The target is the acyl carrier protein MbtL from Mycobacteriales.

Target sequence: MSTEVAEKLEKILRGELAVSANEITRDKLLIDDLGLDSVGFALGLVLIEEQFGVTLTEDQLLVCDSFGDLVDIVSAGQATASSEATSALAE

Starting binder sequence: PPDVAADVAEIARLLREVARDLDAGGSPRHDGFGLLRVLLVVARQSRGLRRQLVRELLAEYRRRGRRSDADNVRWAIREIMRFVEENIEPLQ

Structure prediction before any mutation:
């Protein structure tokens, strides 16, 4: 689960957002270590939401600083999306 | 249900906030969230429209190759405004 999410996220960062770091580990900060700027950060998060088929809340995104945080919120968002589809939201 | 006029007005307000915060010396994280909020409002009209906008921005963003954060933010503001005028305002 997390490994597959992390692999997909790394491909997006490298392929779509031009991240060139040799090693992308959980502790790497998206901006300070991986070099995303304002536009890259915003576009990247939306692209990830679309590619994983999840809806990420602003609260989740506000705590997203590192690659590991990103892996965690995407993984949680996938679980929530499955749950919401099944529940059909009670009233 | 989405109100086109209300969403267009909200996008314009949010973009003006991004520009003000940029001029005040915002951080990449702060300015990035400002743009993200705009993109979330676009999705209220249509996720397809947001997807189209993001693809267009991303293609040119990669070609720009520049790392001036302020220049990229101002560029993104202009492109989003143009997109809204061409693709969202006509939905009224």

All structures and binding effects here are model predictions, so experimental measurements might differ.

Problem: The starting binder, which is the current lead, receives Leu39→Glu in helix 2 and Arg50→Tyr in helix 3. Which label fits this pair of swaps: beneficial, detrimental, or neutral?

Solution: Detrimental, with far weaker predicted binding, so the lead stays. Leu39 rests against the target's Ala42 and Val46, whereas glutamate keeps only Ala42. Tyr50 still meets Val46 but loses arginine's salt bridges to target Glu49 and Glu50, and binder Arg47 also loses its bridge to Glu50. Placing a charge on a nonpolar patch and removing one beside acidic residues could both be costly.

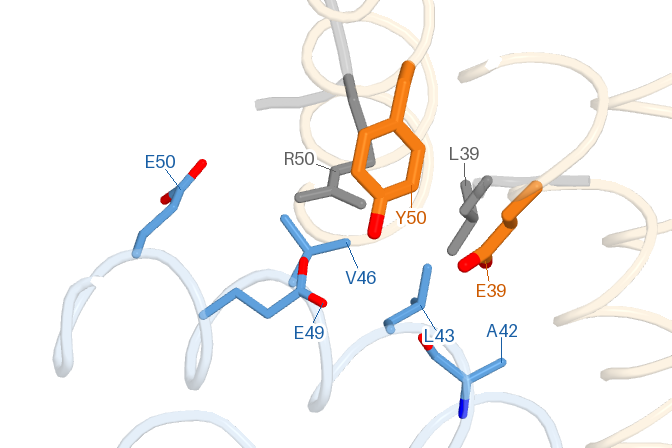
Leu39→Glu and Arg50→Tyr, with old side chains in gray, new ones in orange, and target Ala42, Leu43, Val46, Glu49 and Glu50 in blue. These views use one predicted model apiece and draw its polar contacts as dashes; only those that persist from model to model count as bonds in the text.

Problem: Up, down, or flat: where does binding go after Phe33→Leu in the binder's helix 2 and Arg67→Gly in a loop?

Solution: Flat, by prediction, and neither swap is kept. Phe33 lies against target Phe41, Leu61 and Leu62, and the smaller leucine retains the first two, which suggests that an aromatic ring is dispensable. Position 67 has no lasting contact with the target in either form.

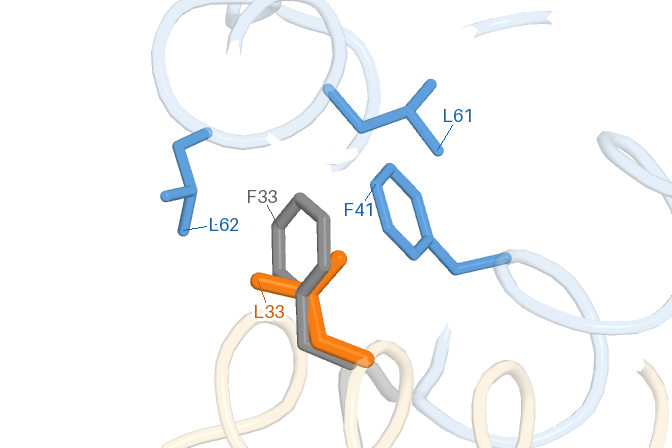
Phe33→Leu beside target Phe41, Leu61 and Leu62.

Problem: What is the verdict on Leu39→Val in helix 2 together with Arg51→Trp in helix 3?

Solution: Unfavourable, with weaker modelled binding, so the lead is unchanged. The shorter valine touches target Val46 but no longer reaches Ala42. Trp51 trades a salt bridge with target Glu50 for packing against Leu47, and binder Arg50 loses its bridge to Glu49. Looser nonpolar packing, lost charge pairing, or both may be responsible.

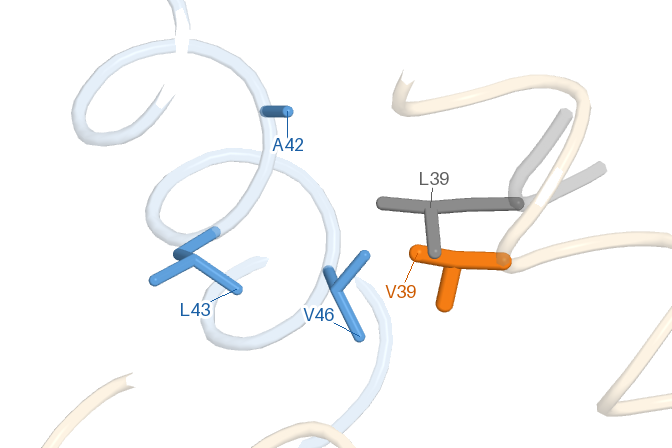
Leu39→Val beside target Ala42, Leu43 and Val46.

Problem: Should a variant with Arg50→Ser alone, in helix 3, bind the target worse than the current lead?

Solution: Yes, it is predicted to bind worse, and it is dropped. Arginine does two jobs here: its long chain lies against target Val46, and its charged tip pairs with Glu49 and Glu50. Serine, short and neutral, does neither. The loss traces to this position, though the variant cannot tell us which job matters more.

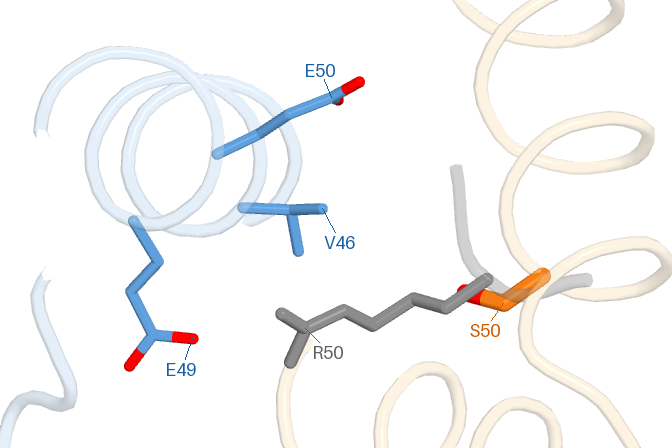
Arg50→Ser with target Val46, Glu49 and Glu50.

Problem: Is the combination of Arg29→His in helix 2 and Leu57→Ile in helix 3 beneficial, detrimental, or neutral?

Solution: Neutral in the prediction, so the lead stands. His29 stays against target Ile31 and replaces the salt bridge to Asp65 with a hydrogen bond, while the bond to the Leu62 backbone disappears. Ile57 meets target Leu43 as leucine does. Both replacements appear to preserve enough of the original interactions.

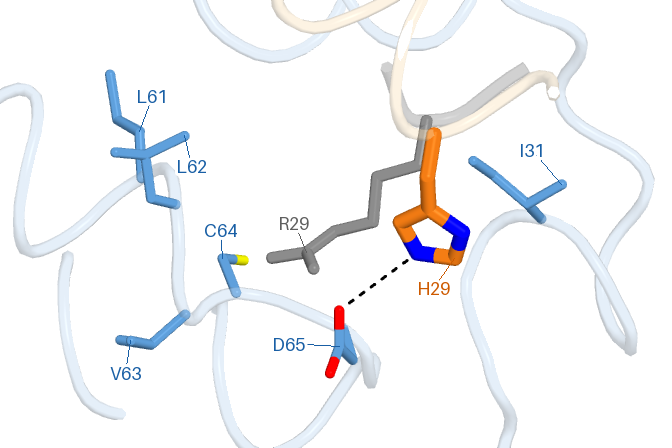
Arg29→His near target Ile31, Leu62 and Asp65.

Problem: Does binding go up, go down, or stay flat with Leu40→Arg in helix 2 and Asn72→Gln in helix 4?

Solution: Up, as computed, and this variant becomes the current lead. Leu40 has no stable partner on the target, but arginine reaches Glu49 for a salt bridge and hydrogen-bonds to the Leu56 backbone. Gln72 gives up asparagine's hydrogen bond to target Asp37. Meanwhile, binder Arg29 leaves target Ile31 and bonds to the Cys64 backbone. Arg40 is the likelier source of the gain, since it brings positive charge to an acidic surface, but its effect is not isolated.

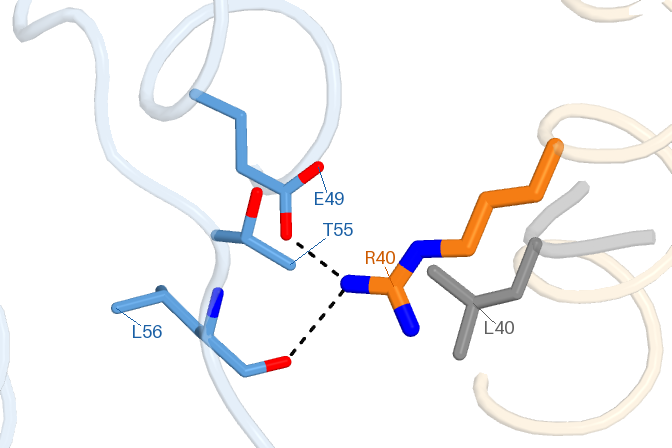
Leu40→Arg with target Glu49, Thr55 and Leu56.

Problem: What is the verdict when this lead takes Leu36→Phe in helix 2 and Arg51→Glu in helix 3?

Solution: Neutral: predicted binding hardly changes, and the swaps are left behind. Leu36 contacts target Leu45, and phenylalanine adds Ala42, Val46, Glu49 and Leu61. However, binder Phe33 loses target Leu62, and binder Leu39 loses Ala42. Glu51 also puts a negative charge near target Glu50, which Arg51 only grazes in this lead. Gains and losses may cancel.

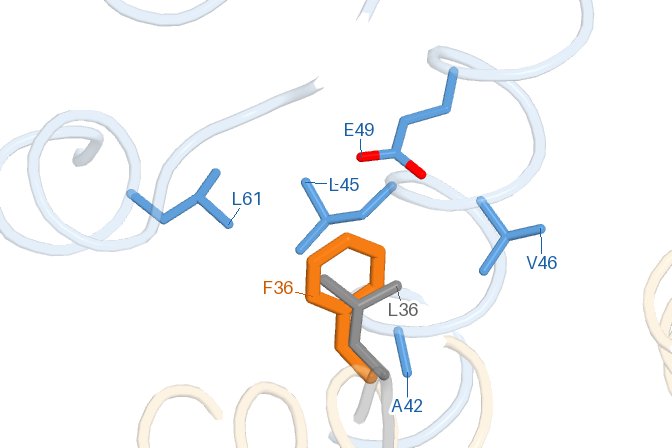
Leu36→Phe among target Ala42, Leu45, Val46, Glu49 and Leu61.

Problem: Would you expect Leu58→Ala, in helix 3, to leave binding worse than in the current lead?

Solution: No, it is expected to be about the same, and Leu58 stays. Leucine sits against target Leu43 and Leu47, while alanine only brushes Glu16 and Leu43. Binder Tyr61 picks up contact with Leu43, which may compensate, or Leu58 may simply contribute little.

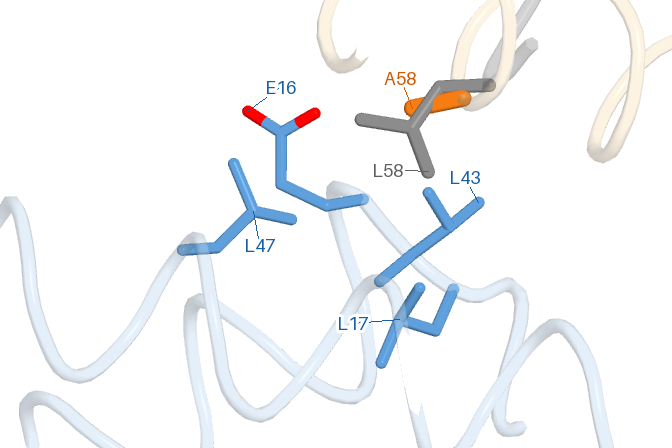
Leu58→Ala near target Glu16, Leu43 and Leu47.

Problem: Which label suits Pro28→Ile in helix 2: beneficial, detrimental, or neutral?

Solution: Beneficial for predicted binding, so Ile28 joins the current lead. Both residues lie against target Ile31 and Asp37 and form a hydrogen bond from their backbone to Ser38. The contacts therefore do not explain the improvement.

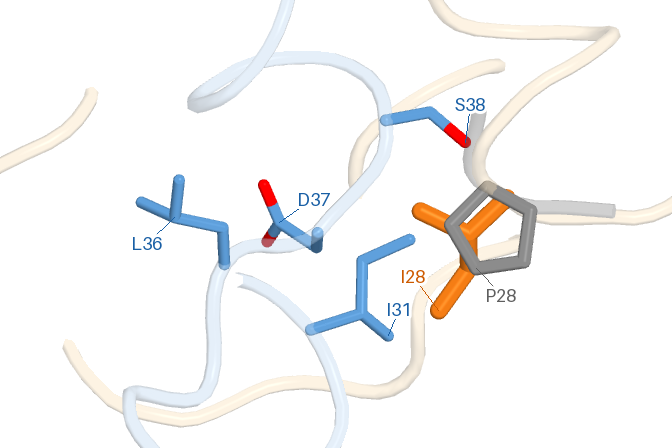
Pro28→Ile beside target Ile31, Asp37 and Ser38.

Problem: Up, down, or flat: how does binding respond to Asp31→Glu in helix 2 and Leu57→Phe in helix 3?

Solution: Down in the model, and the lead holds. The longer Glu31 hydrogen-bonds to target Ser38, which aspartate scarcely reaches, and Phe57 keeps leucine's contact with target Leu43. Other contacts appear, including binder Tyr61 with target Leu17, but binder Arg51 loses the salt bridge it makes to Glu50 in this lead. The bulky ring might disturb its neighbours, although the contacts give no clear cause.

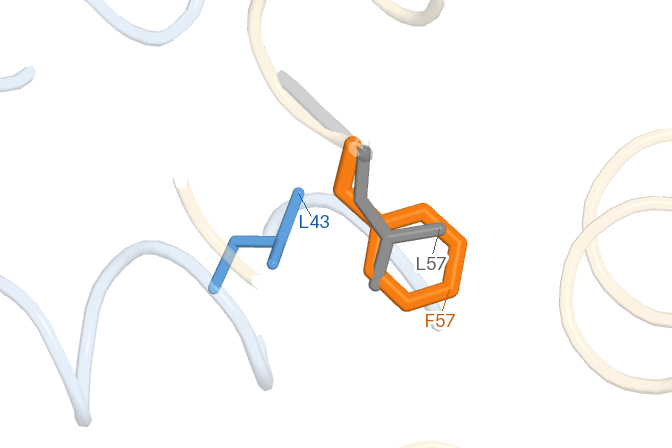
Leu57→Phe against target Leu43.

Problem: What verdict do Leu39→Tyr in helix 2 and Leu58→Tyr in helix 3 earn?

Solution: Strongly unfavourable, with far weaker predicted binding, so both are discarded. Tyr39 keeps target Ala42 and Val46 and adds Leu43. Tyr58 leaves target Leu43 and Leu47 to hydrogen-bond with the Gly15 backbone and with Glu16. These added contacts do not account for the drop, but large rings with polar tips may fit poorly on this nonpolar face. Leu39 has now been replaced in three weaker variants, always alongside another swap.

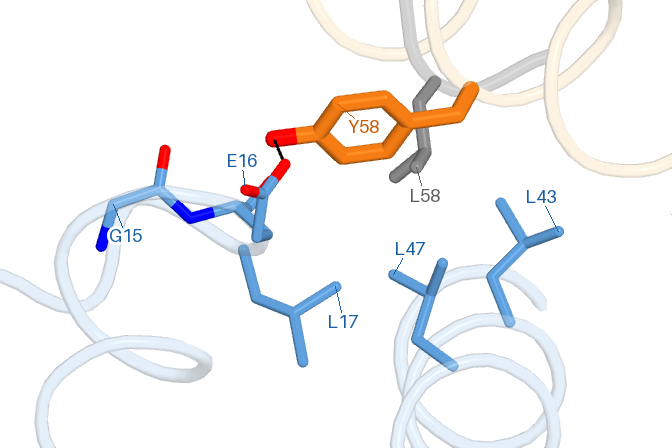
Leu58→Tyr with target Gly15, Glu16, Leu43 and Leu47.

Problem: How would you label His30→Arg with Phe33→Ile, both in helix 2: beneficial, detrimental, or neutral?

Solution: Beneficial, the model predicts, and both enter the current lead. Ile33 keeps target Leu61 and Leu62 while exchanging Phe41 for Glu58. Binder Arg29 gains a hydrogen bond to the Leu62 backbone, and binder Arg37 settles against Glu58. Neither residue at position 30 holds a target contact. Isoleucine may seat the helix better, or arginine may add distant attraction to the acidic target; the pair leaves this open.

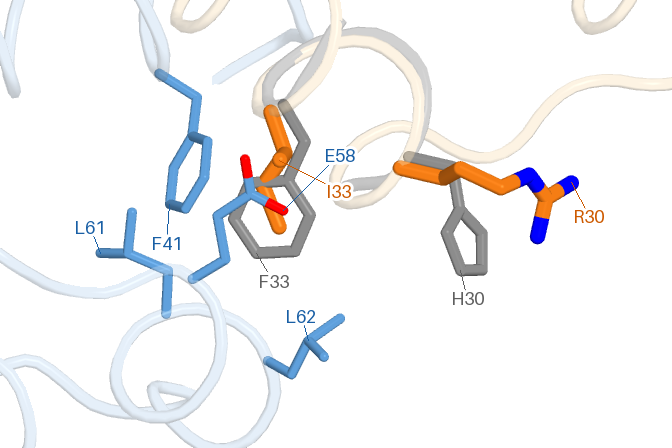
Phe33→Ile and His30→Arg, with target Phe41, Glu58, Leu61 and Leu62.

Problem: Is binding up, down, or flat after Gln72→Met in helix 4?

Solution: Flat, as modelled, so Gln72 remains. Glutamine leans on target Asp37, while methionine only skims Asp37 and Val39. Losing both the amide and that packing at little cost suggests a minor role for this position.

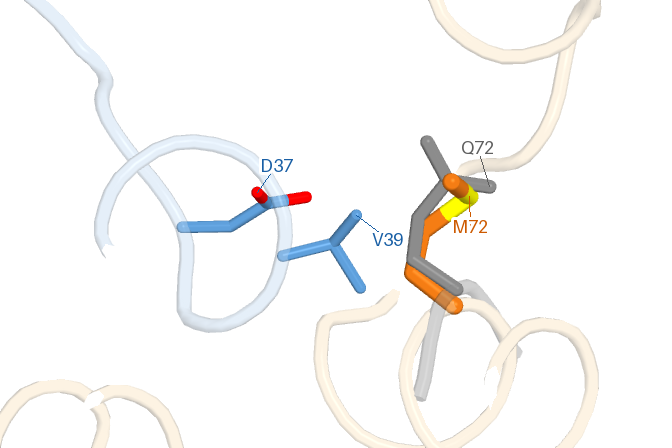
Gln72→Met near target Asp37 and Val39.

Problem: What is the verdict on Leu35→Ile in helix 2 with Gln52→Ala in helix 3?

Solution: Neutral. Computed binding is about the same, and the lead is retained. Ile35 keeps leucine's contacts with target Ser38 and Val39 and adds Ala42, while binder Ala76 also meets Val39. Position 52 has no regular target partner before or after. Either branched nonpolar residue seems adequate at 35.

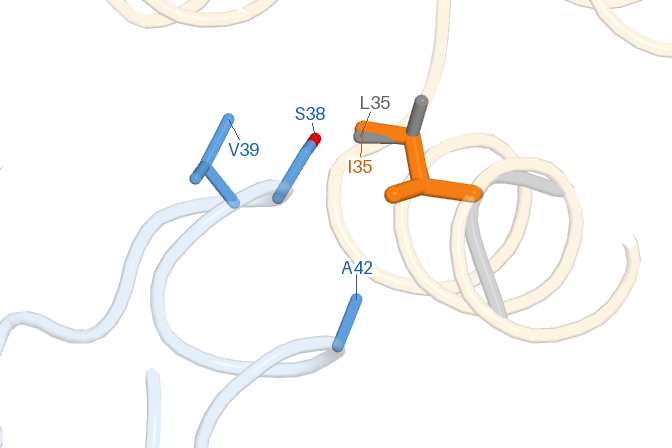
Leu35→Ile beside target Ser38, Val39 and Ala42.

Problem: Should the variant carrying Arg51→Leu in helix 3 bind worse than the current lead?

Solution: No, it is predicted to bind about as well, and the lead keeps Arg51. Leucine replaces the salt bridge to target Glu50 with simple packing. Binder Arg47 also comes to rest against Glu50, and binder Arg50 gains a bridge to Glu49, so neighbouring arginines may cover for the missing charge.

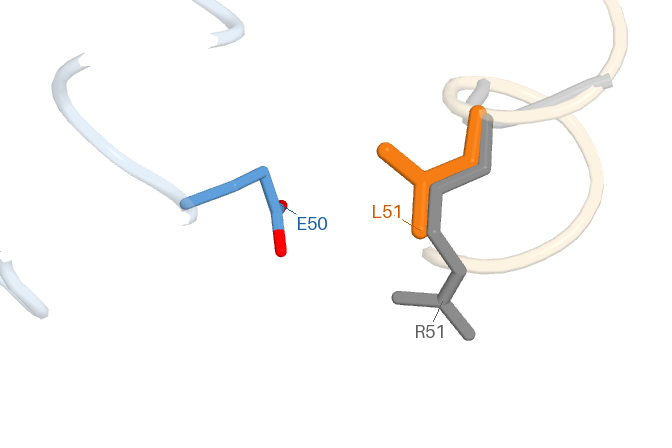
Arg51→Leu beside target Glu50.

Problem: Is Ile28→Pro, which restores the starting residue in helix 2, beneficial, detrimental, or neutral?

Solution: Neutral by prediction, so Ile28 stays. The contacts with target Ile31, Asp37 and Ser38 again persist. Since reversing the earlier swap costs little, isoleucine's advantage is uncertain, and may depend on positions 30 and 33, which have since changed.

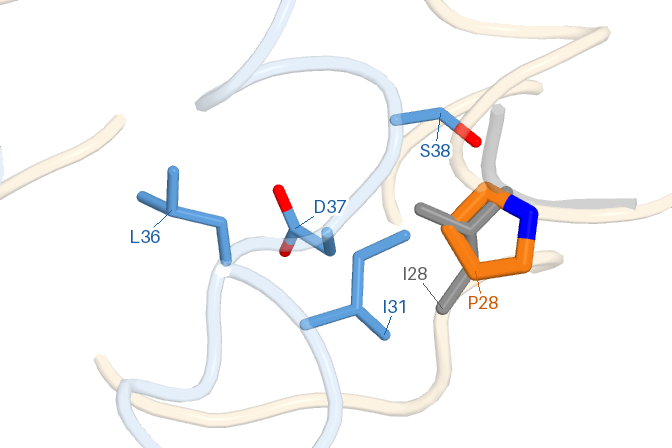
Ile28→Pro with target Ile31, Asp37 and Ser38.

Problem: Up, down, or flat: what happens to binding with Leu58→Gly and Tyr61→Trp, both in helix 3?

Solution: Flat in the prediction, and neither is adopted. Glycine loses target Leu47 and nearly all contact with Leu43. Trp61 preserves tyrosine's hydrogen bond to target Asp37 and its packing across Asp37, Val39 and Gly40, then extends to Leu17 and Leu43. With binder Val54 now reaching Leu47, the neighbours may fill in for the missing leucine.

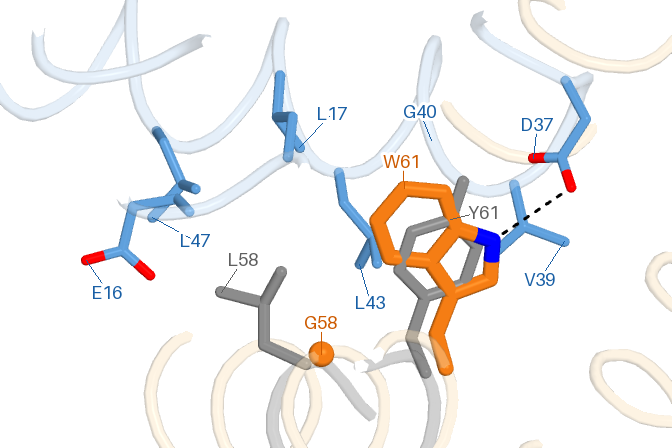
Tyr61→Trp and Leu58→Gly among target Leu17, Asp37, Val39, Gly40, Leu43 and Leu47.

Problem: What verdict fits Arg50→Gln in helix 3 together with Arg66→Lys in a loop?

Solution: Neutral, with modelled binding little changed, so the lead stands. Gln50 loses the salt bridge to target Glu50 but stays against Val46, and position 66 makes no sustained contact either way. The contrast with serine suggests that reaching Val46 matters more than charge. However, this lead also has Arg40 paired with target Glu49, which may make the charge at 50 easier to spare.

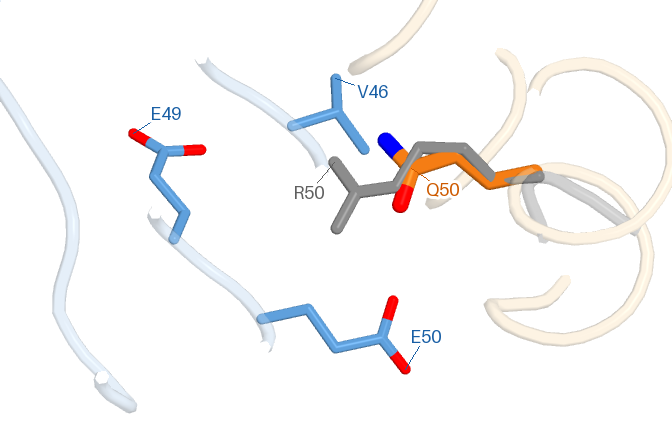
Arg50→Gln with target Val46, Glu49 and Glu50.

Problem: Would a variant with Ile28→Pro in helix 2 and Asp69→Asn in helix 4 be expected to bind worse than the current lead?

Solution: No, predicted binding is about the same, and the lead is unchanged. Pro28 keeps target Ile31 and Ser38 but loses Asp37. Asn69 removes a negative charge beside Asp37, rests against that residue, and preserves the hydrogen bonds to Ser38. Binder Gln72 also gains a bond to Asp37. Relieving the apparent repulsion brings no net gain in this pair.

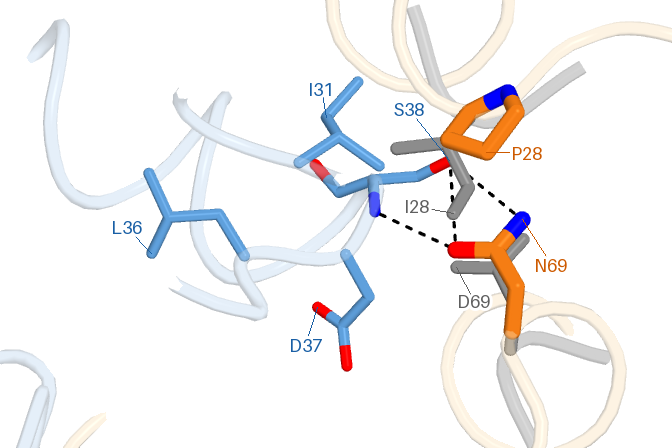
Ile28→Pro and Asp69→Asn near target Ile31, Asp37 and Ser38.

The best design overall carries Pro28→Ile, His30→Arg, Phe33→Ile, Leu40→Arg and Asn72→Gln. It is predicted to bind far better than the starting binder, and its interface is modelled with confidence.

Final binder sequence: PPDVAADVAEIARLLREVARDLDAGGSIRRDGIGLLRVLRVVARQSRGLRRQLVRELLAEYRRRGRRSDADQVRWAIREIMRFVEENIEPLQ

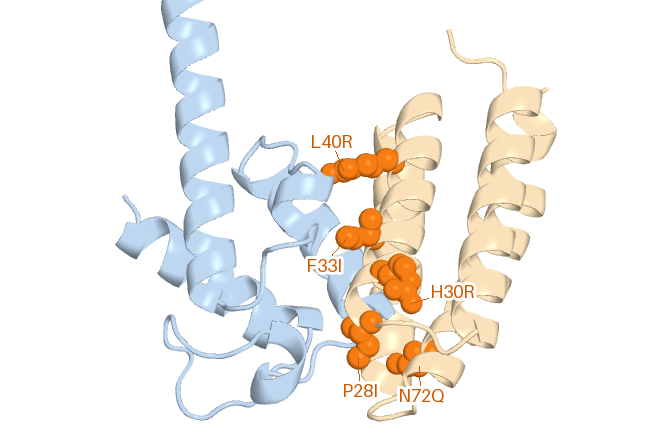
The whole final complex, with the target in pale blue, the binder in pale orange, and side chains that differ from the start as orange spheres.

Against MbtL, the predictions favour a nonpolar centre with positive charges around it. Binder Leu35, Leu36, Leu39, Val54 and Leu57 cover the target helix bearing Val39, Ala42, Leu43, Leu45 and Val46, while Ile33 meets target Leu61 and Leu62. Medium-sized aliphatic side chains suit these positions, and leucine is the safest choice at 39. Binder position 58 tolerates a much smaller residue, and 28 accepts isoleucine or proline.

Around that centre, the favoured design pairs binder Arg29 with target Asp65, Arg37 with Glu58, Arg40 with Glu49, Arg62 with Glu16, and Arg47, Arg50 and Arg51 with Glu50. Arg40 arrives with a predicted gain, whereas the charge at either 50 or 51 can be spared in the final design, with 50 apparently needing enough length to reach target Val46. Near target Asp37 and Ser38, the models accept a hydrogen-bonding aromatic at binder position 61 and aspartate or asparagine at 69.

The predictions argue against serine at binder position 50. Less certainly, because these swaps come in pairs, they also argue against charged, shorter or aromatic residues at 39, phenylalanine at 57 and tyrosine at 58. Extra contacts from a larger side chain are, by themselves, a poor guide to stronger predicted binding.